The target is the bacterial flagellar secretion chaperone FliS.

Target sequence: MKKNPFQKYKNTSVESASREKLLLMMYEGAIKYVKKALLAIENQNIAERGMNVGYAYDVIMELNNTLNHEVGGEVAKNLEQLYLFMTTELIKANINADKEKLQSVLKILETLYDGWVQAIEKLKKEATAS

Starting binder sequence: DDDDDDDDEEEEFRRIFEELDARAAKGEIGEEEFEKLVRELEEFVDDMDDEELEELADFLAEAKSPRLRRALKRMINDKAAER

The two are predicted to dock like this:
């Protein structure tokens, strides 16, 4: 009878930690690919630009696919809007090598990443400080 | 070569896109028909300039079908690489 609540807590905690690690790695990957696309524009390398824009696009779409709208509500909806805005800007930037659009995407990604890192660190501090 | 309205081509593209997206998102389209409609969309894309391709990127953001998003993304990227 009481065994189920304890089992549920343990499974939930493990899944949350793995999910958070994957989330941060995906952001780091997308940021890397956008930076490489910016460098490719500077080097006038059309093939590298398209490849890295495509990789960044794919990672951001996977982030979008992982949104839990049932739990996240308005926050998930706002994140979806940001992710779709960024993927649109990535495609447009690759059409005409627009550094400003890539820089805007990079800024949004870094802002979101920073927010996740701070939230995770706060949770870790609360767990250890108790 | 402009006896037709250019606006009719955009409306035709939108009609094909919306039908394909809705059916593919529901899993109500076979592989052969999906590819046929994708090729029809490609014919429109082949003639697009940069501004039209940017407008197409907005359609990409609206697509609900992952299969269609991948196809449109590839079309746009191929056109961008021709530069």

All structures and outcomes are computed rather than measured, with each effect drawn from a comparison of predicted interfaces.

The first variant swaps binder leucine 53 to isoleucine and leucine 60 to tyrosine. Leu53 rests on target Ile95, and Leu60 on target Tyr57 and Ile91. After these swaps, the binder is predicted to show a large loss in affinity relative to the starting design. No reliable binding arrangement emerges, and both leucines stay. Tyrosine may be too bulky here, or beta-branched isoleucine may fit the helix poorly.

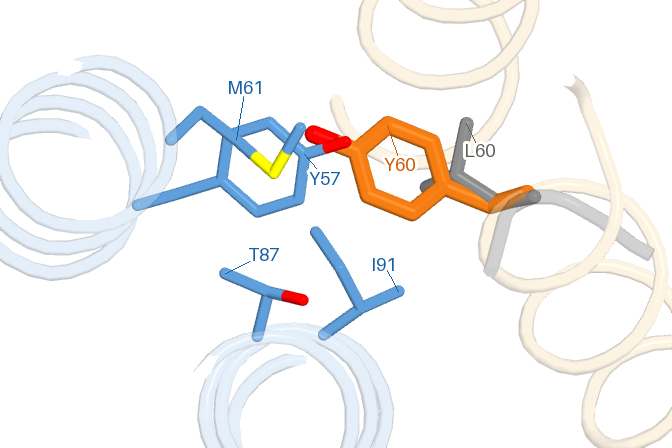
Leucine 60 to tyrosine is overlaid on the earlier pose near target Tyr57 and Ile91, with the old side chain gray, the new one orange and target residues blue. These views use one predicted model apiece and draw its polar contacts as dashes; the text goes by what most predictions agree on, which may be fewer bonds.

The next variant swaps lysine 36 to arginine and aspartate 50 to asparagine. Lys36 has no lasting target contact, while Asp50, in helix 3, lies against target Ile95. Carrying both, the binder is predicted to bind better and becomes the best design so far. Asn50 keeps that contact and adds a hydrogen bond to target Asn96, a plausible source of the gain, although the swaps are not tested separately.

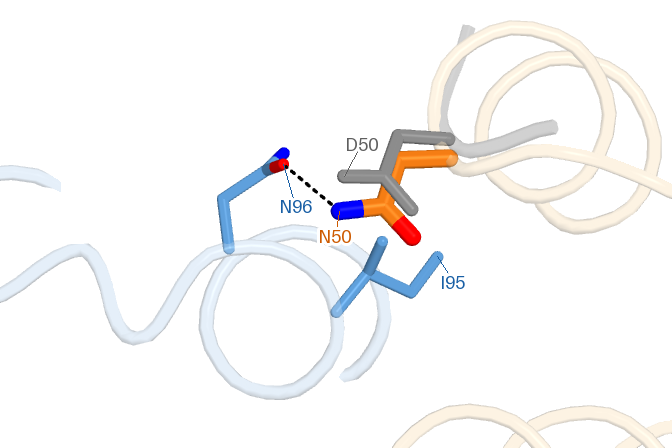
Aspartate 50 to asparagine is shown with target Ile95 and Asn96.

Binder aspartate 58 to asparagine and leucine 60 to methionine alter a salt bridge to target Lys92 and the packing against target Tyr57 and Ile91. The modelled interface is plausibly about as stable as before, and neither swap is kept. Asn58 hydrogen bonds to the same lysine and flexible, nonpolar Met60 covers the same pair, so each seems an adequate substitute.

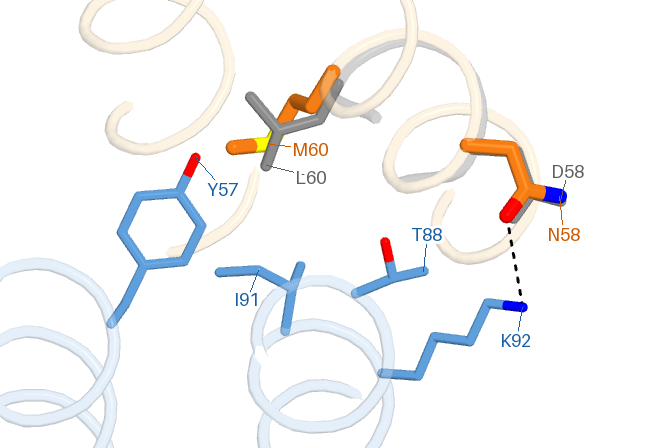
Leucine 60 to methionine and aspartate 58 to asparagine appear with target Tyr57, Ile91 and Lys92.

Another variant swaps binder aspartate 58 to tyrosine and isoleucine 76 to leucine. The aspartate pairs with target Lys92, and Ile76, in helix 4, spans target Ile91 and Ile95. With these swaps, the modelled binder appears to bind less tightly, and both are dropped. Tyr58 leans on target Thr88 and hydrogen bonds to Lys92, while Leu76 retains only target Ile91. Losing the charge pair or the nonpolar contact could account for the decline.

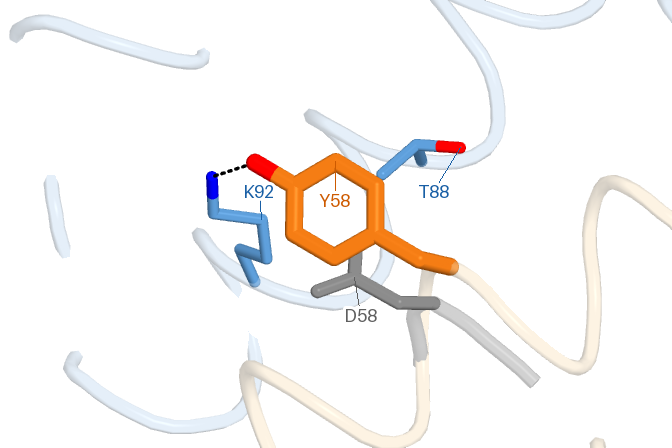
Aspartate 58 to tyrosine is shown with target Thr88 and Lys92.

Binder aspartate 58 to serine, leucine 60 to glutamine and alanine 61 to glycine all fall in helix 3. The old residues respectively pair with target Lys92, cover Tyr57 and Ile91, and graze Thr88. In this model, the swaps appear to leave the binder worse at binding, and none is kept. Ser58 and Gln60 hydrogen bond to target Lys92 and Tyr57, but hydrogen bonds from Asn50 to target Asn96 and from the Ala80 backbone to target Arg49 disappear. Glycine may loosen the helix, and glutamine may suit the nonpolar patch poorly.

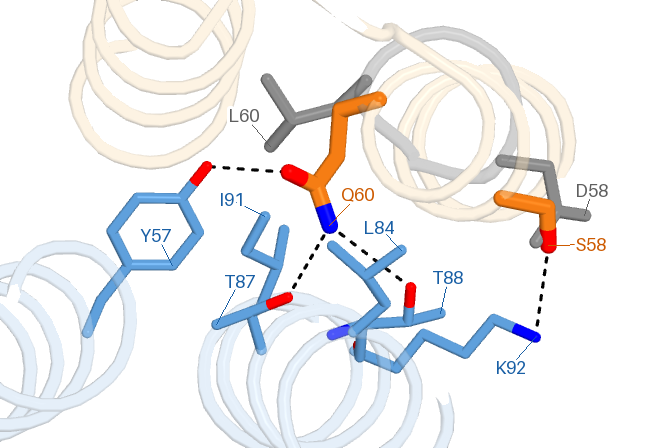
Leucine 60 to glutamine and aspartate 58 to serine appear with target Tyr57, Ile91 and Lys92.

Aspartate 7 to glutamate comes with asparagine 77 to arginine. Asp7 makes no regular target contact, while Asn77, in helix 4, hydrogen bonds to target Asn94. After these swaps, the binder is expected to gain affinity and becomes the best design so far. Arg77 lies over target Gly50, where the absence of a side chain may leave room for its long stem. Binder Ala80 loses its hold on target Arg49 and Asn94, however, so the contacts explain the gain only partly.

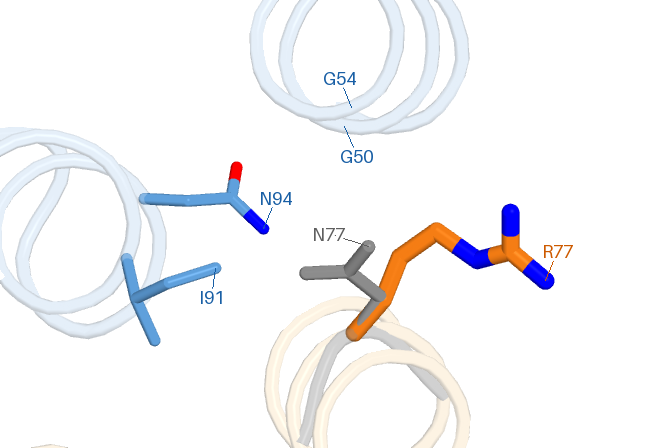
Asparagine 77 to arginine is shown with target Gly50, Gly54 and Asn94.

Helix 4 next receives arginine 69 to alanine, lysine 73 to histidine and alanine 80 to valine. Arg69 touches target Met61, Lys73 contacts target Gly54 and Tyr57 and pairs with target Asp58, and Ala80 only skims the surface. Carrying all three, the binder is predicted to bind better, and they are kept. His73 nestles against target Val53, Tyr57 and Ile91, and Val80 against target Asn94 and Ile95, while binder Arg70 takes over the salt bridge. Closer packing here may outweigh the loss of binder Asn50's hydrogen bond and Leu60's packing, though no single swap can be credited.

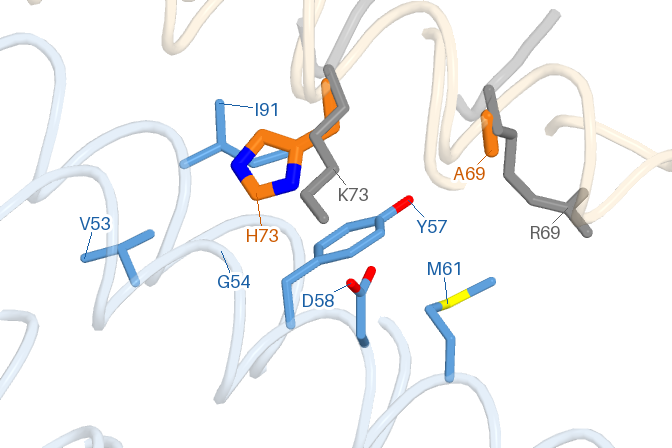
Lysine 73 to histidine and arginine 69 to alanine appear with target Val53, Tyr57, Asp58, Met61 and Ile91.

The following variant swaps alanine 57 to serine and arginine 70 to glutamine. Ala57 sits against target Ile91 and Lys92, and Arg70 pairs with target Asp58. The computed interface is plausibly far less stable, so both are discarded. Gln70 forms no salt bridge, and binder Ser57 and Glu54 no longer pack against target Lys92. The missing charge and a hydroxyl in a snug site may both contribute.

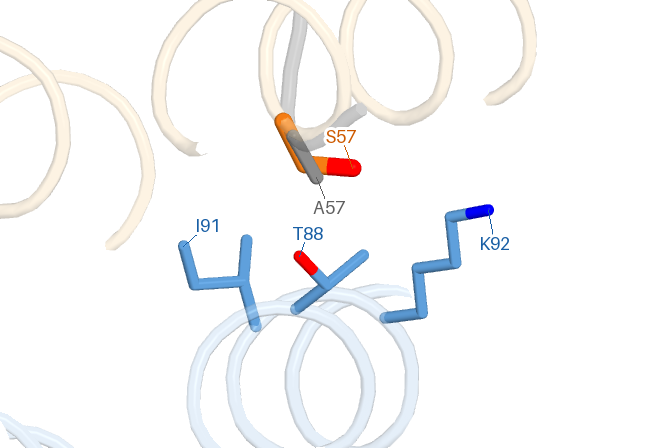
Alanine 57 to serine is shown with target Thr88, Ile91 and Lys92.

Asparagine 50 to aspartate and leucine 60 to serine replace residues that respectively rest on target Ile95 and brush target Ile91. With these swaps, the binder appears to bind less tightly in the prediction, and neither is retained. Asp50 keeps its packing and the Ala69 backbone gains a hydrogen bond to target Tyr57, but binder Arg70 loses its salt bridge. This suggests a small shift across the interface, which either swap could cause.

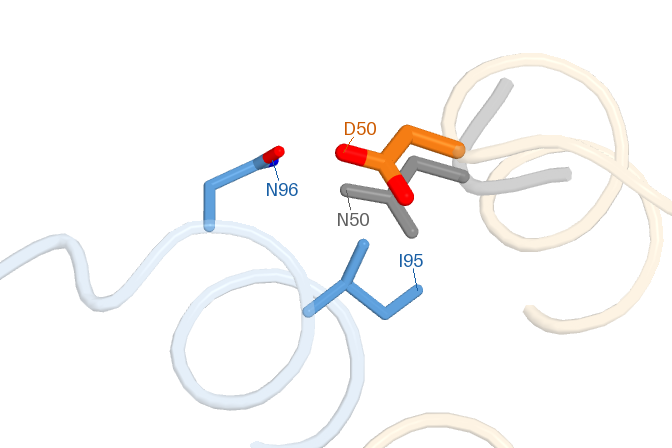
Asparagine 50 to aspartate is shown with target Ile95 and Asn96.

Leucine 53 to isoleucine is then combined with glutamate 54 to leucine and arginine 70 to serine. Leu53 touches target Ile95, Glu54 meets target Lys92 and Ile95 and hydrogen bonds to Asn96, and Arg70 pairs with target Asp58. In this model, the swaps appear to leave the binder far worse at binding, and all are dropped. There is no dependable complex to inspect, but removing two polar links is a plausible cause.

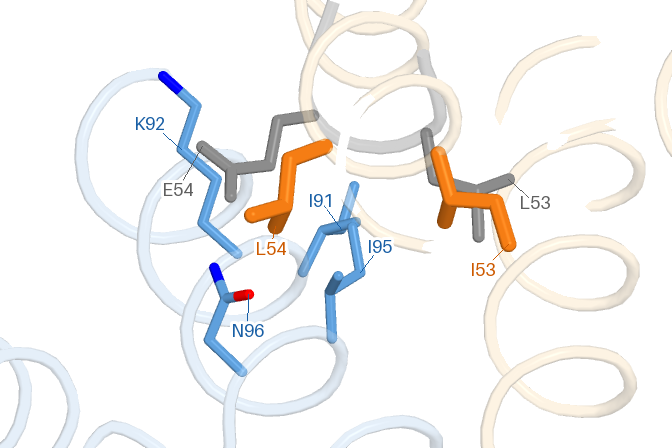
Glutamate 54 to leucine and leucine 53 to isoleucine are overlaid on the earlier pose near target Lys92, Ile95 and Asn96.

Another variant swaps glutamate 54 to lysine, arginine 77 to tyrosine and valine 80 to isoleucine. Glu54 bonds to target Asn96, Arg77 covers target Gly50 and Gly54, and Val80 meets target Asn94 and Ile95. After these swaps, predicted affinity falls sharply, and none is adopted. The binder cannot be placed with confidence. Lys54 might repel target Lys92, and the other replacements might crowd helix 4 against the target.

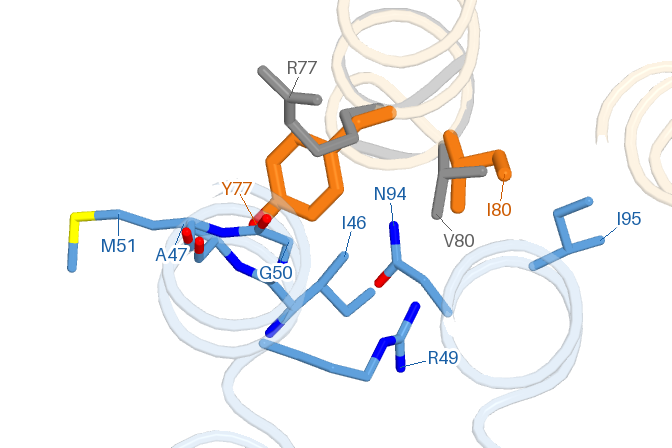
Arginine 77 to tyrosine and valine 80 to isoleucine are overlaid on the earlier pose near target Gly50, Asn94 and Ile95.

Binder aspartate 58 to glutamine and valine 80 to serine change the partner of target Lys92 and the residue covering target Asn94 and Ile95. Carrying them, the binder is predicted to bind far worse, so they are set aside. Gln58 hydrogen bonds to the lysine, but Ser80 loses target Ile95 and binder Arg70 its salt bridge. Renewed contacts from binder Asn50 and Leu60 apparently do not compensate. Since an amide is tolerated at position 58 in an earlier variant, the loss of valine may matter more.

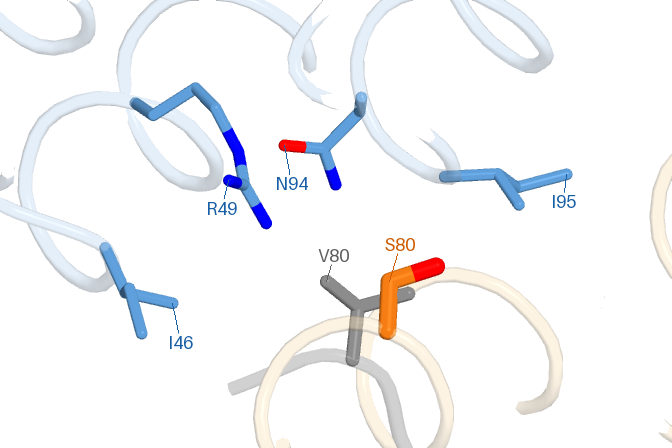
Valine 80 to serine is shown with target Asn94 and Ile95.

Leucine 53 to asparagine accompanies arginine 83 to phenylalanine. Leu53 rests on target Ile95, while the terminal Arg83 grazes target Ile46. The modelled interface is plausibly much less stable, and neither swap is kept. No convincing arrangement is found, perhaps because polar asparagine is a poor partner for the target isoleucine.

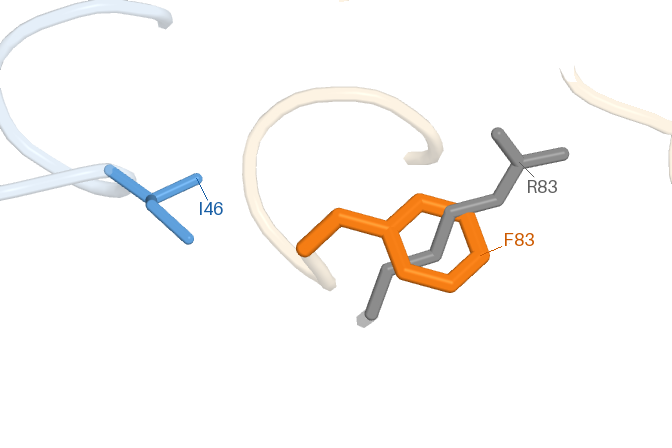
Arginine 83 to phenylalanine is overlaid on the earlier pose near target Ile46.

Binder aspartate 58 to leucine and arginine 70 to leucine replace the charged partners of target Lys92 and target Asp58, respectively. With these swaps, the modelled binder appears to bind far less tightly, and both are rejected. Its position on the target is uncertain. Leucine can form neither salt bridge, which probably leaves both target charges poorly compensated.

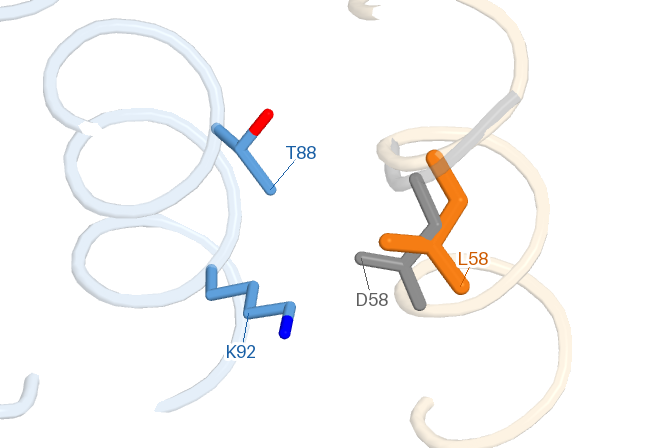
Aspartate 58 to leucine is shown with target Thr88 and Lys92.

The next variant swaps glutamate 52 to glutamine and histidine 73 to phenylalanine. Glu52 has no persistent target contact, while His73 meets target Val53, Tyr57 and Ile91. In this model, the pair appears to leave the binder worse at binding and is not kept. Phe73 retains those contacts and adds target Gly54, but binder Arg77 loses that glycine and Val80 loses target Asn94. The larger ring may displace its neighbours.

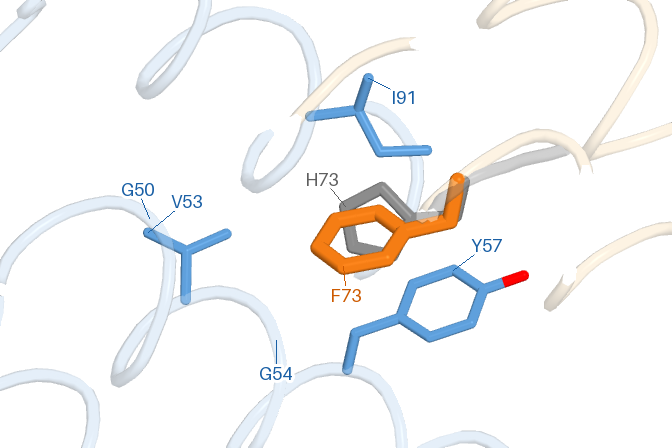
Histidine 73 to phenylalanine is shown with target Val53, Gly54, Tyr57 and Ile91.

Proline 66 to methionine and leucine 72 to valine change two helix 4 residues without regular target contacts. After these swaps, the binder shows a predicted gain in affinity and becomes the best design so far. Met66 reaches target Met61 and Asn65, while Val72 forms no lasting contact. The extended packing is a likely reason, although either swap could also alter the helix itself.

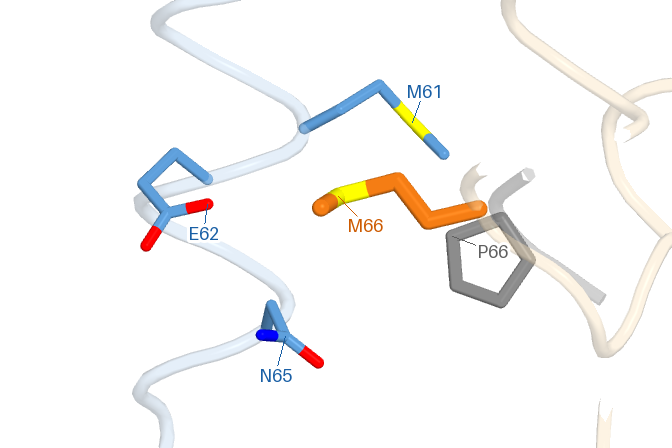
Proline 66 to methionine is shown with target Met61, Glu62 and Asn65.

Arginine 39 to glutamate and glutamate 42 to arginine exchange charges in helix 2, where neither residue engages the target. Carrying them, the binder is predicted to bind much like the best design so far, which stays unchanged. The new residues also lie away from the target, probably explaining the similar result.

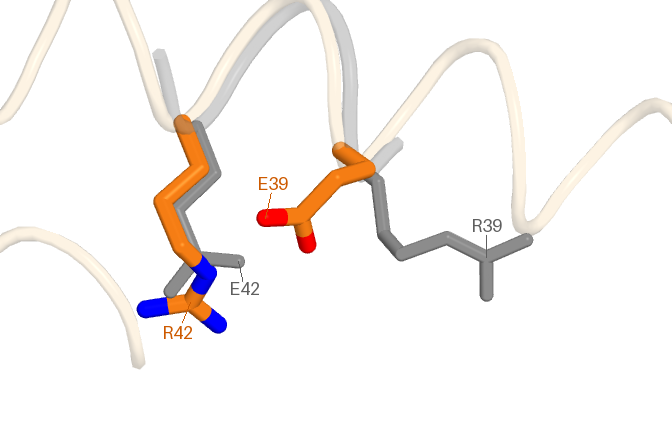
Arginine 39 to glutamate and glutamate 42 to arginine appear with no target residue near enough to draw.

Alanine 69 to glutamate is paired with arginine 83 to lysine. Ala69 brushes target Tyr57 and Met61, and Arg83 brushes target Ile46. The computed interface is plausibly far less stable, and both swaps are dropped. No trustworthy complex emerges, and such faint contacts do not explain so large a loss. A negative charge beside a largely nonpolar patch is one possibility.

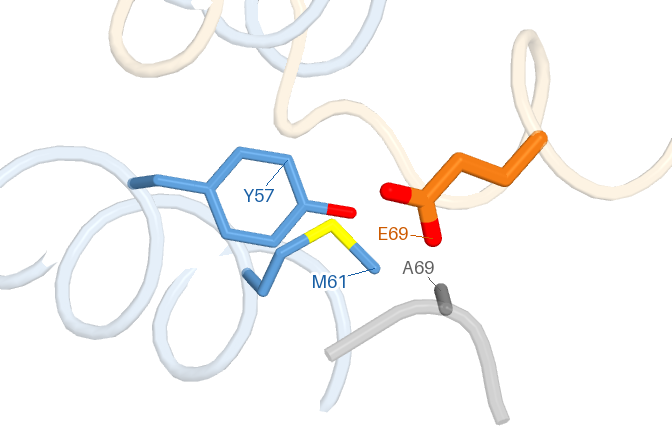
Alanine 69 to glutamate is overlaid on the earlier pose near target Tyr57 and Met61.

Binder leucine 53 to asparagine and aspartate 58 to glycine replace the partners of target Ile95 and Lys92. With these swaps, the binder appears to bind far less tightly in the prediction, and neither is kept. Its placement is unresolved. Lost nonpolar packing, a missing charge pair and a more flexible helix 3 could all contribute.

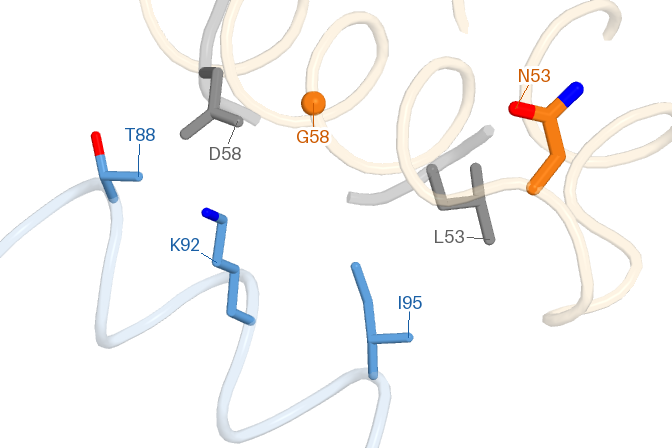
Aspartate 58 to glycine and leucine 53 to asparagine are overlaid on the earlier pose near target Lys92 and Ile95.

The best design overall is the variant that introduces Met66 and Val72, and it also carries Glu7, Arg36, Asn50, Ala69, His73, Arg77 and Val80 from earlier swaps. Its interface is confidently modelled, and it is predicted to bind far better than the starting design.

Final binder sequence: DDDDDDEDEEEEFRRIFEELDARAAKGEIGEEEFERLVRELEEFVDDMDNEELEELADFLAEAKSMRLARAVHRMIRDKVAER

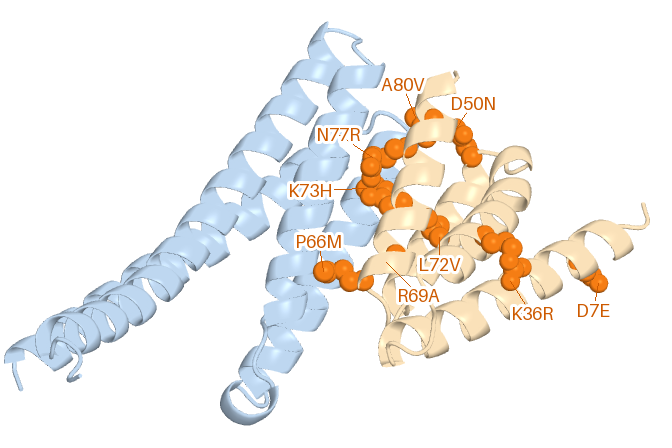
The whole final complex shows the target in pale blue and the binder in pale orange, with side chains that differ from the start as orange spheres.

Against FliS, the predictions favor a binder whose helices 3 and 4 cover target Tyr57, Ile91 and Ile95. On the binder, that means nonpolar Leu53, Ile76 and Val80, a small Ala57 and the compact ring of His73. Long side chains extend the interface, with Met66 on target Met61 and Asn65, and Arg77 over target Gly50 and Gly54. Among polar residues, the predictions favor neutral Asn50 beside target Ile95, Glu54 hydrogen bonded to target Asn96, and salt bridges from binder Asp58 to target Lys92 and from binder Arg70 to target Asp58. Asparagine also appears tolerable at binder position 58.

The predictions disfavor polar replacements at binder positions 53, 57 and 80, isoleucine at 53, leucine or lysine at 54, glutamate at 69, loss of the positive charge at 70, and bulkier aromatic side chains at 60 or 73. Because every variant combines swaps, these preferences for individual positions remain inferences.